# Editing a minibinder against an RlmB-like methyltransferase

The target is a putative 23S rRNA (guanosine-2'-O-)-methyltransferase (RlmB-like) from Alphaproteobacteria.

Target sequence: MPPRGRPPHPSRTRPHHARTATPSAPSAAPEPTEQRKLFRVAGLAAVSALFAHEPERVERLFFDERLKPAVGAFCKAMAAARKPYRMVEGEELAKVAGTVLHGGVVALMAPRSVPLFDPEVARRAGEPLLILDGVGNPHNLGAILRTAAFFGLPRVLVSDHPGQALPSEAAYRVAEGGFEWVTLERAPALPALLKRLRTSHRVFGTALDQSRPTVDAGALTGWRGNRNTKPPAVILGNEEDGIPPATLAACEAVLTIPGSGRVQSLNVAATAAILIHALAAG

Starting binder sequence: SEAEAKAFWMFKIFSNLLPRSILDRILAEKDPKEAAKELKKRLKRLIAIKGPKIVTNAYNRLATPEEKKRFKVESLTNLKALEKFVKTMKEIL

The predicted pose of the binder on its target:
């Protein structure tokens, strides 16, 4: 019996499987692997909207000394939920936010799901729709959501186009809280969906410069309160390629925005702003 | 009807104060009393986060002069009025 058989492991530190239930961790970084799924939302407007409407999605909160008076209610909510919150210096806050344009407050939140669109719900509601089919730039997505929130368009759809931008930190920054107001939903197999949607909606594609018959954006108004007129659904396409041919073939008509002819087209977010304004006006 | 006019007025204001997905979930609740309680709870949280004037400011900005004569701002946070709002909206939708 070797008396030396037991001394080497008084500090055995290699657990076979160590899932440690941890309470809130006050330190900012480094973060556990599971936090790679969290979105960083920066700025008082977006963080306020998040706490006002979906506080349970917030997992961590960071703020600087300047914002301390403004975030008291957020801190109270985090404490009640036993979730970490921390005041940090400005340089550290920029690292947490991934930007210097953080406005003094950053929340880490659970990723926003993009649920499946149900066309029956839209049919019963009689609401106009904006549909994005290949809008690939996150900044354009964010600007569109900001504009939709500004005008009170309740719902925006995104297709399964491989180039279609989805919610991201960059899009959230541009949207300035718009993602917290507008219902964003997935519309896969868009051409088939549009054929179903034509029973309840007037389905319009958009085109930059087309030889086919077009209607102007005035067609998007005058439907509200008119029993013989269906609400519109409008599709916007890729910034360079436009709407895919299969999607365009499923549309009843193609919209154009009349211009002077001096420039070929607008940025898709600017186009969306004009169209959303018309859709909201009814 | 008067009940429908009040419900549309309340819906307009609540659509400004709450995300549409949240308002839709509240209106989908089968029990109108529970929907009204949830709506009131969310309005209280909104007030706590955005300040005590958030509802009054929305009323002043969004209500027409005629609606201001007919409908009191206090209805927007009164539980019985919220329950009637939910019941009426379920019949309309």
């Amino acid at each position: 019996m070797p008396p030396r058989g037991r001394p080497p492991h008084p500090s055995r530190t290699r657990p076979h499987h160590a899932r440690t239930a941890t309470p809130s961790a006050p330190s900012a970084a480094p973060e556990p692997t599971e936090q790679r799924k969290l979105f960083r939302v920066a700025g008082l407007a977006a963080v306020s909207a998040l706490f006002a409407h979906e506080p349970e999605r917030v997992e961590r909160l960071f703020f600087d000394e300047r914002l301390k008076p403004a975030v008291g209610a957020f801190c109270k909510a985090m404490a009640a939920a036993r979730k970490p919150y921390r005041m940090v210096e400005g340089e550290e806050l920029a690292k947490v936010a991934g930007t210097v344009l953080h406005g003094g407050v950053v929340a880490l939140m659970a990723p926003r799901s993009v649920p499946l669109f149900d066309p029956e719900v839209a049919r019963r509601a009689g609401e106009p729709l904006l549909i994005l089919d290949g809008v690939g730039n996150p900044h354009n997505l964010g600007a569109i959501l900001r504009t939709a929130a500004f005008f009170g368009l309740p719902r925006v759809l995104v297709s399964d186009h491989p180039g279609q931008a989805l919610p991201s930190e960059a899009a959230y920054r541009v949207a300035e809280g718009g993602f917290e107001w507008v219902t964003l939903e997935r519309a896969p197999a868009l051409p088939a969906l549009l054929k179903r949607l034509r029973t309840s909606h007037r389905v319009f594609g958009t085109a930059l410069d087309q030889s086919r018959p077009t209607v102007d954006a005035g067609a998007l108004t005058g439907w509200r309160g008119n029993r013989n007129t269906k609400p519109p659904a409008v599709i916007l396409g890729n910034e360079e390629d436009g709407i895919p041919p299969a999607t365009l073939a499923a549309c009843e008509a193609v919209l154009t925005i009349p211009g002077s002819g001096r420039v070929q087209s607008l940025n898709v977010a600017a186009t969306a702003a004009i169209l959303i304004h018309a859709l909201a006006a009814g | 009807s008067e009940a429908e006019a009040k419900a549309f007025w309340m819906f307009k204001i609540f659509s400004n104060l709450l995300p549409r997905s949240i308002l839709d979930r509240i209106l989908a609740e089968k029990d109108p009393k529970e929907a009204a309680k949830e709506l009131k709870k969310r309005l209280k949280r909104l007030i706590a986060i955005k300040g005590p004037k958030i509802v009054t400011n929305a009323y002043n900005r969004l209500a027409t002069p005629e609606e201001k004569k007919r409908f009191k701002v206090e209805s927007l946070t009164n539980l019985k009025a919220l329950e009637k709002f939910v019941k009426t909206m379920k019949e309309i939708l």

Every structure and every effect on binding described here comes from computation, not from experiment.

## Around target H53 and W181

Binder L17, at the end of helix 1, and L18, in the following loop, both graze target H53 and W181. If we swap in L17->K + L18->V, does the binder hold onto the target any differently?

Yes, it is predicted to lose hold, so the starting design remains the baseline. The variant has no reliably modelled position on the target. A charge at position 17 may be unwelcome, but either edit could be responsible.

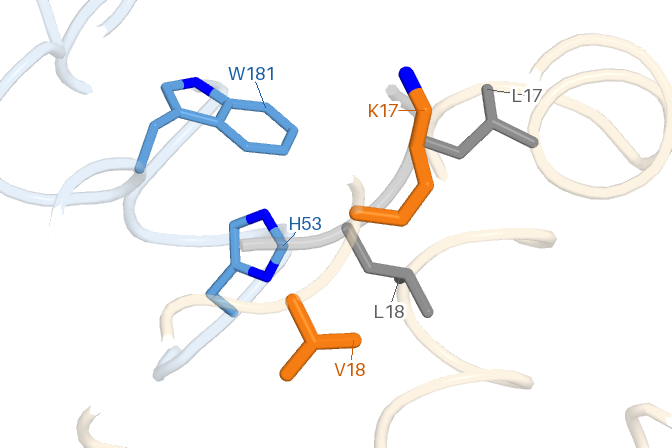
Binder edits L17->K + L18->V near target H53 and W181, with old side chains in gray, new ones in orange and target residues in blue. Only one of the repeated predictions is pictured each time, with dashes for its possible hydrogen bonds; the text follows the consensus of the predictions, so the two can differ.

Binder L46, in helix 3, lightly touches target A52 and H53, while binder L17 brushes H53 and W181. Does L17->A + L46->A compromise binding relative to the baseline?

Yes, it compromises predicted binding, and the binder's placement becomes uncertain. Alanine removes most of each leucine's nonpolar bulk, which may support the binder's own helices as well as the interface.

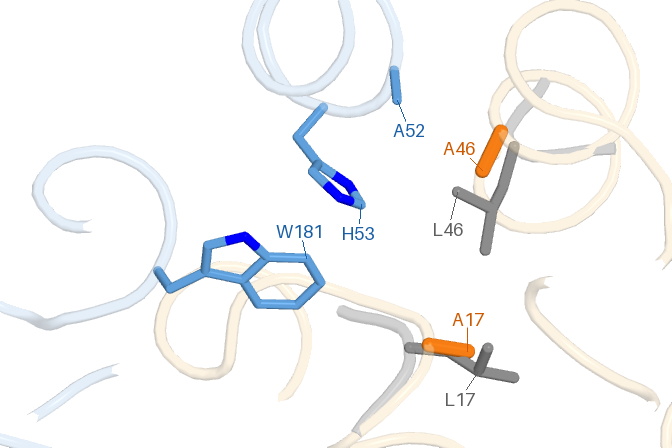
L17->A + L46->A, laid onto the baseline's pose, with target A52, H53 and W181.

Binder L18 skims target H53 and W181, and the binder's last residue, L93, has no lasting target contact. Does the L18->Q + L93->R variant still hold on as well as before?

Yes, and it is predicted to hold far better, becoming the baseline. Q18 keeps the same light contacts, R93 lies near the like-charged target R124, and binder S21 gains a hydrogen bond to target T183. That bond may help, but the edited residues' own contacts do not explain so large a gain, and neither edit can be credited alone.

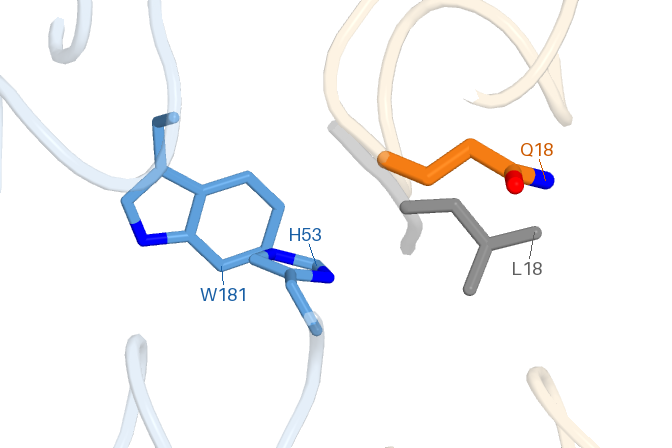
L18->Q beside target H53 and W181.

Binder L17 and the new Q18 sit at the fringe of target H53 and W181. If we swap in L17->K + Q18->H, does the binder hold on any differently?

Yes, its predicted hold is far weaker, and no dependable bound arrangement emerges. All three variants that replace L17 share this problem, suggesting that the leucine matters, although each carries a second edit.

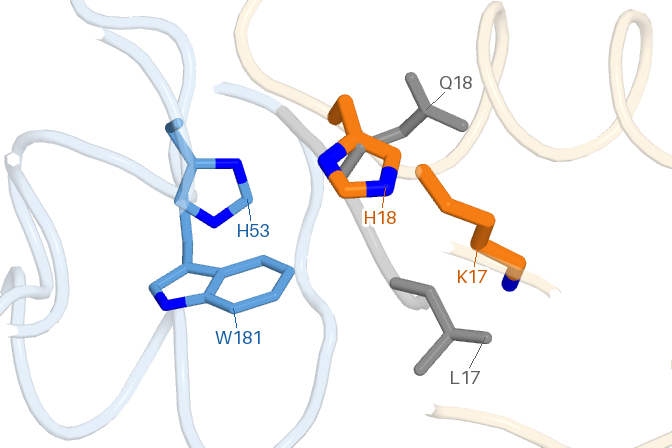
L17->K + Q18->H beside target H53 and W181.

## Along binder helices 2 and 3

Binder D24 forms a salt bridge with target R155, and binder R42 hydrogen-bonds to the backbone of target H53. Does D24->E + R42->K compromise binding?

Yes, computed binding is weaker. Both interactions survive, and binder R45 even adds a hydrogen bond to the backbone of target F51, so the contacts leave the loss unexplained. Preserving charge may not be enough when side-chain reach and shape change.

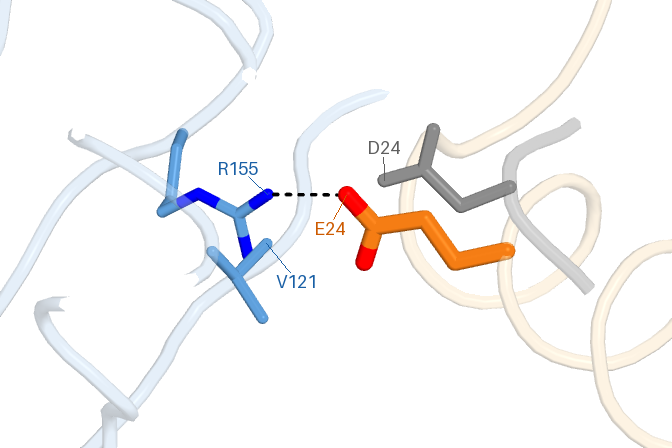
D24->E with target V121 and R155.

Binder P19 rests against target H53 and W181, while binder I49 nestles among target S48, F51, A52 and F74. Does the P19->W + I49->L variant hold on as well as the baseline?

No, it is predicted to hold far less well, and it cannot be placed with confidence. Tryptophan could crowd the interface or loosen a loop that proline stiffens, and leucine could fit poorly. This pair does not separate those possibilities.

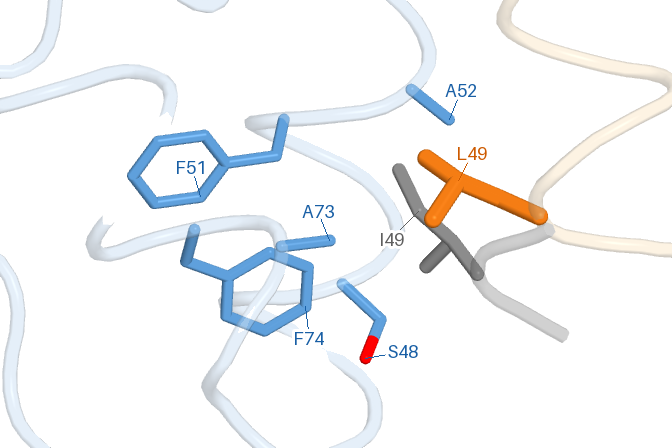
I49->L with target S48, F51, A52, A73 and F74.

## The target patch from S48 to F74, and its surroundings

Binder I49 meets a largely nonpolar surface formed by target S48, F51, A52 and F74. If we swap in I49->V alone, does the hold change?

Yes, the binder is expected to lose hold. V49 still reaches target S48, A52 and F74, but no longer F51. Valine is one carbon smaller than isoleucine and probably fills the site less completely.

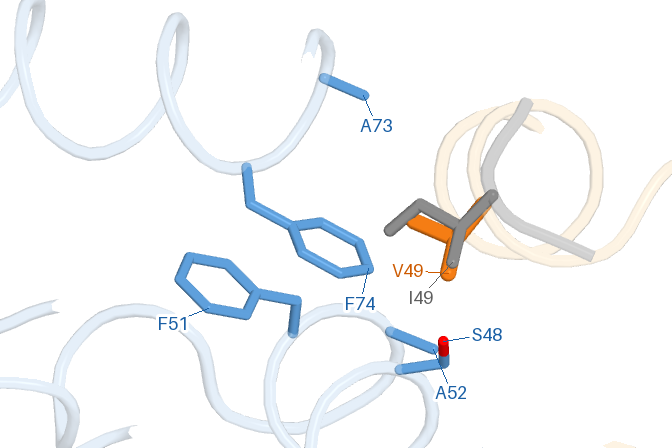
I49->V with target S48, F51, A52, A73 and F74.

Next along helix 3, binder K50 makes only glancing contact with target S48. Does K50->F compromise binding relative to the baseline?

No, it is a predicted improvement, and F50 joins Q18 and R93 in the baseline. The ring lies against target S48, A49 and W181. It likely helps by covering nonpolar surface that the flexible, charged lysine leaves open.

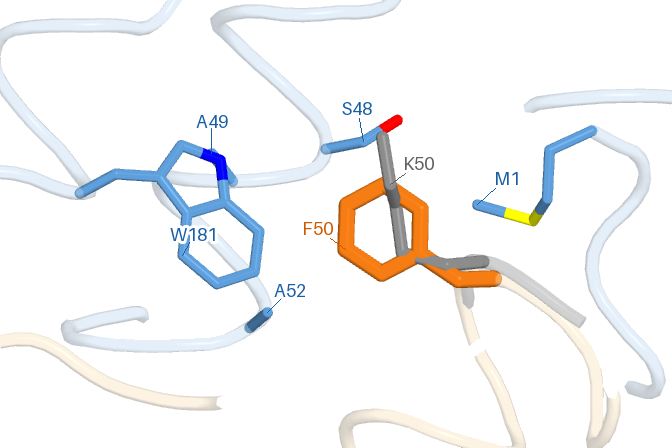
K50->F with target M1, S48, A49, A52 and W181.

With F50 beside it, binder I49 still contacts target S48, F51, A52 and F74. Does the I49->L variant hold on as well as before?

No, its modelled hold is far weaker. L49 retains target F51, A52 and F74 but loses S48. Leucine and isoleucine have the same size, so shape is the likely cause: isoleucine branches next to the backbone, and leucine one carbon farther out.

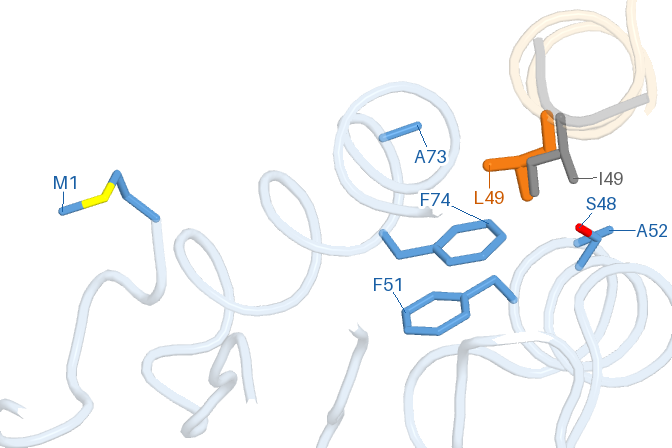
I49->L with target M1, S48, F51, A52, A73 and F74.

Binder R42 hydrogen-bonds to the backbone of target H53, and in this baseline binder R93 makes a backbone hydrogen bond to target R124. If we swap in R42->Q + R93->F, does the binder hold on any differently?

Yes, its predicted hold drops sharply. Q42 only brushes target A52, F93 leans on target R124, and the binder shifts. Binder R20 loses its salt bridge to target E127 and its contact with P154, while binder S21 loses its backbone hydrogen bond to target T183. One or both replaced arginines may therefore help keep helix 2 seated.

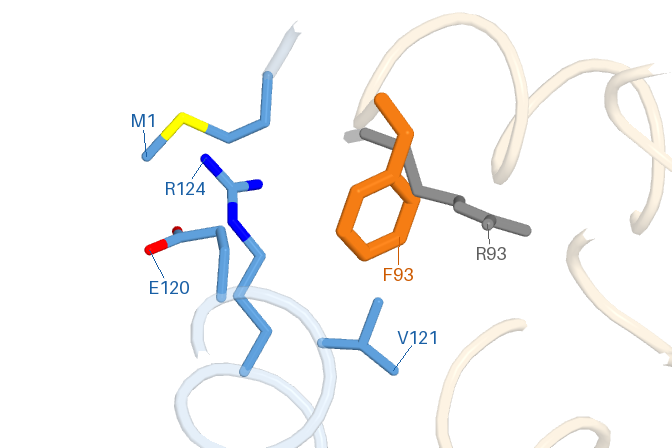
R93->F with target M1, E120, V121 and R124, the old binder laid onto the new pose.

Binder F50 covers parts of target S48, A49 and W181. Does F50->M compromise binding?

No, it roughly matches the baseline in predicted binding, and F50 stays. M50 reaches the same target residues, while binder R93 comes near the positive charge of target R124. Nonpolar bulk seems to matter more at position 50 than an aromatic ring.

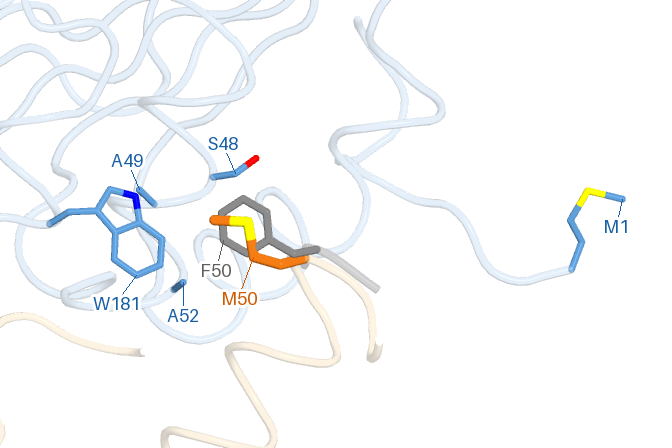
F50->M with target M1, S48, A49, A52 and W181.

Binder S21 sits against target T183, hydrogen-bonding through both backbone and side chain, and binder I49 lies among target S48, F51, A52 and F74. Does the S21->H + I49->Q variant hold on as well as before?

No, it is computed to hold far less well. H21 keeps serine's interactions, and Q49 keeps its neighbours while adding hydrogen bonds to the backbone of target S48 and A52. Binder F50, however, loses contact with target A49. Burying a polar amide may cost more than the new bonds repay, though the bulkier histidine could also contribute.

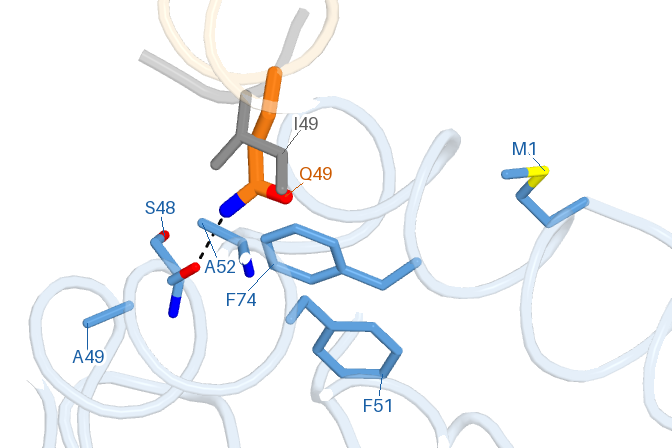
I49->Q with target M1, S48, A49, F51, A52 and F74.

Binder K12, in helix 1, has no consistent target partner, whereas binder I49 touches S48, F51, A52 and F74. If we swap in K12->R + I49->T, does the hold change?

Yes, the predicted hold weakens. R12 finds no partner either, T49 loses target F51, and binder I22 slips off target H53. Threonine resembles valine in shape and loses the same contact, making it the likelier cause, although it is not tested alone.

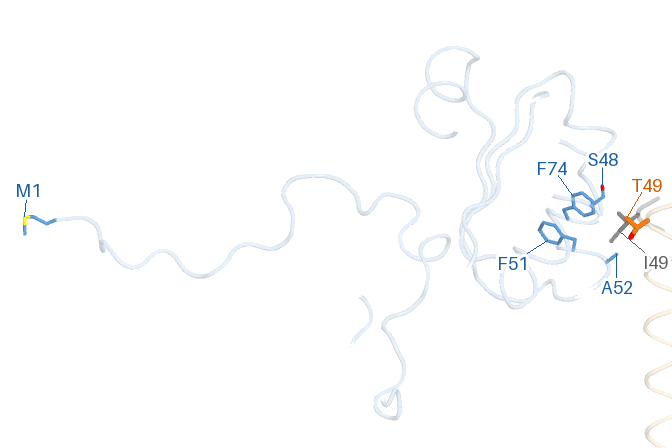
I49->T with target M1, S48, F51, A52 and F74.

## Near target P55 and A73

Binder R45 hydrogen-bonds to the backbone of target A52 and lies along A52 and P55. Does R45->Q compromise binding?

Yes, modelled binding suffers. Q45 loses the bond and only grazes target F51 and A52, while binder R93 approaches the like-charged target R124. Glutamine is probably too short to supply both the bond and the packing.

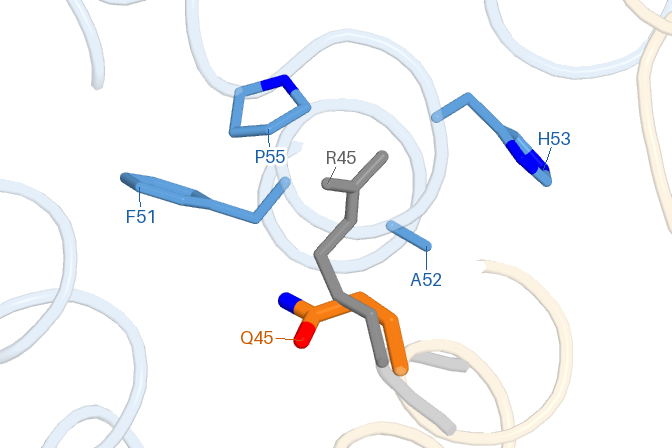
R45->Q with target F51, A52, H53 and P55.

Binder A48 makes no persistent contact with the target. Does the A48->V variant hold on as well as the baseline?

Yes, it is predicted to hold about as well, and the baseline keeps A48. Valine just reaches target A73, apparently too lightly to matter.

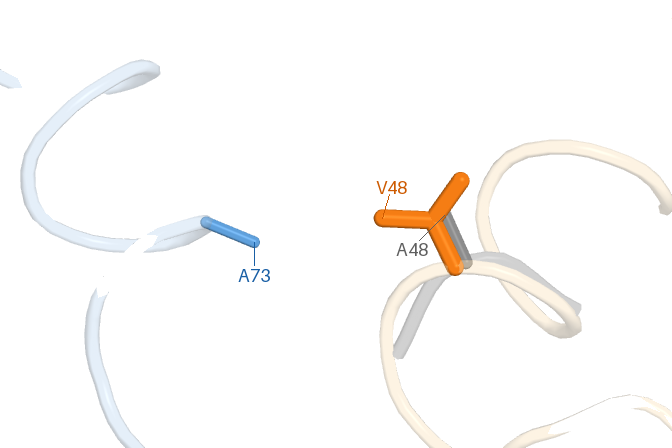
A48->V beside target A73.

## The whole interface

The best design carries L18->Q + K50->F + L93->R. Its interface is confidently modelled, and its predicted binding is far better than that of the starting design.

Final binder sequence: SEAEAKAFWMFKIFSNLQPRSILDRILAEKDPKEAAKELKKRLKRLIAIFGPKIVTNAYNRLATPEEKKRFKVESLTNLKALEKFVKTMKEIR

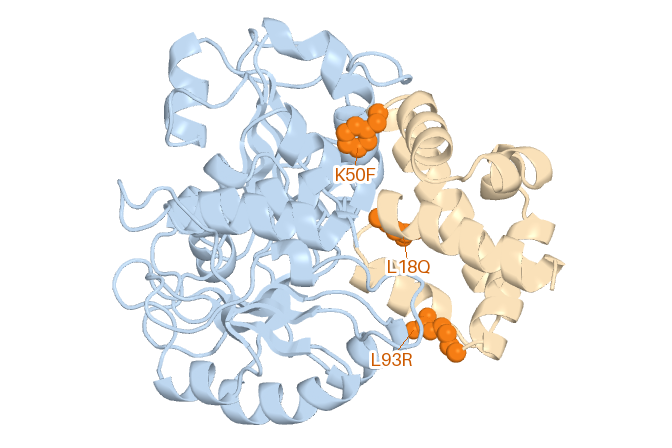
The final complex, with the target in pale blue, the binder in pale orange and side chains that differ from the start as orange spheres.

## What the target wants from a binder

The predictions favor a closely fitted nonpolar pair on binder helix 3: isoleucine at 49 against target S48, F51, A52 and F74, and phenylalanine or methionine at 50 against target S48, A49 and W181. They also favor arginine at 45 and, on evidence from paired edits, at 42, each reaching the target's backbone.

Elsewhere, the best model rests binder P19 on target H53 and W181, bonds binder S21 to target T183, and pairs binder R20 and D24 with target E127 and R155. Binder Q18 and R93 are favored together, and L17 appears worth keeping.

The predictions argue against shrinking or rebranching binder I49, shortening R45 and, less certainly, putting a polar group at 49. Neither a conservative edit nor an extra hydrogen bond guarantees that predicted binding is preserved.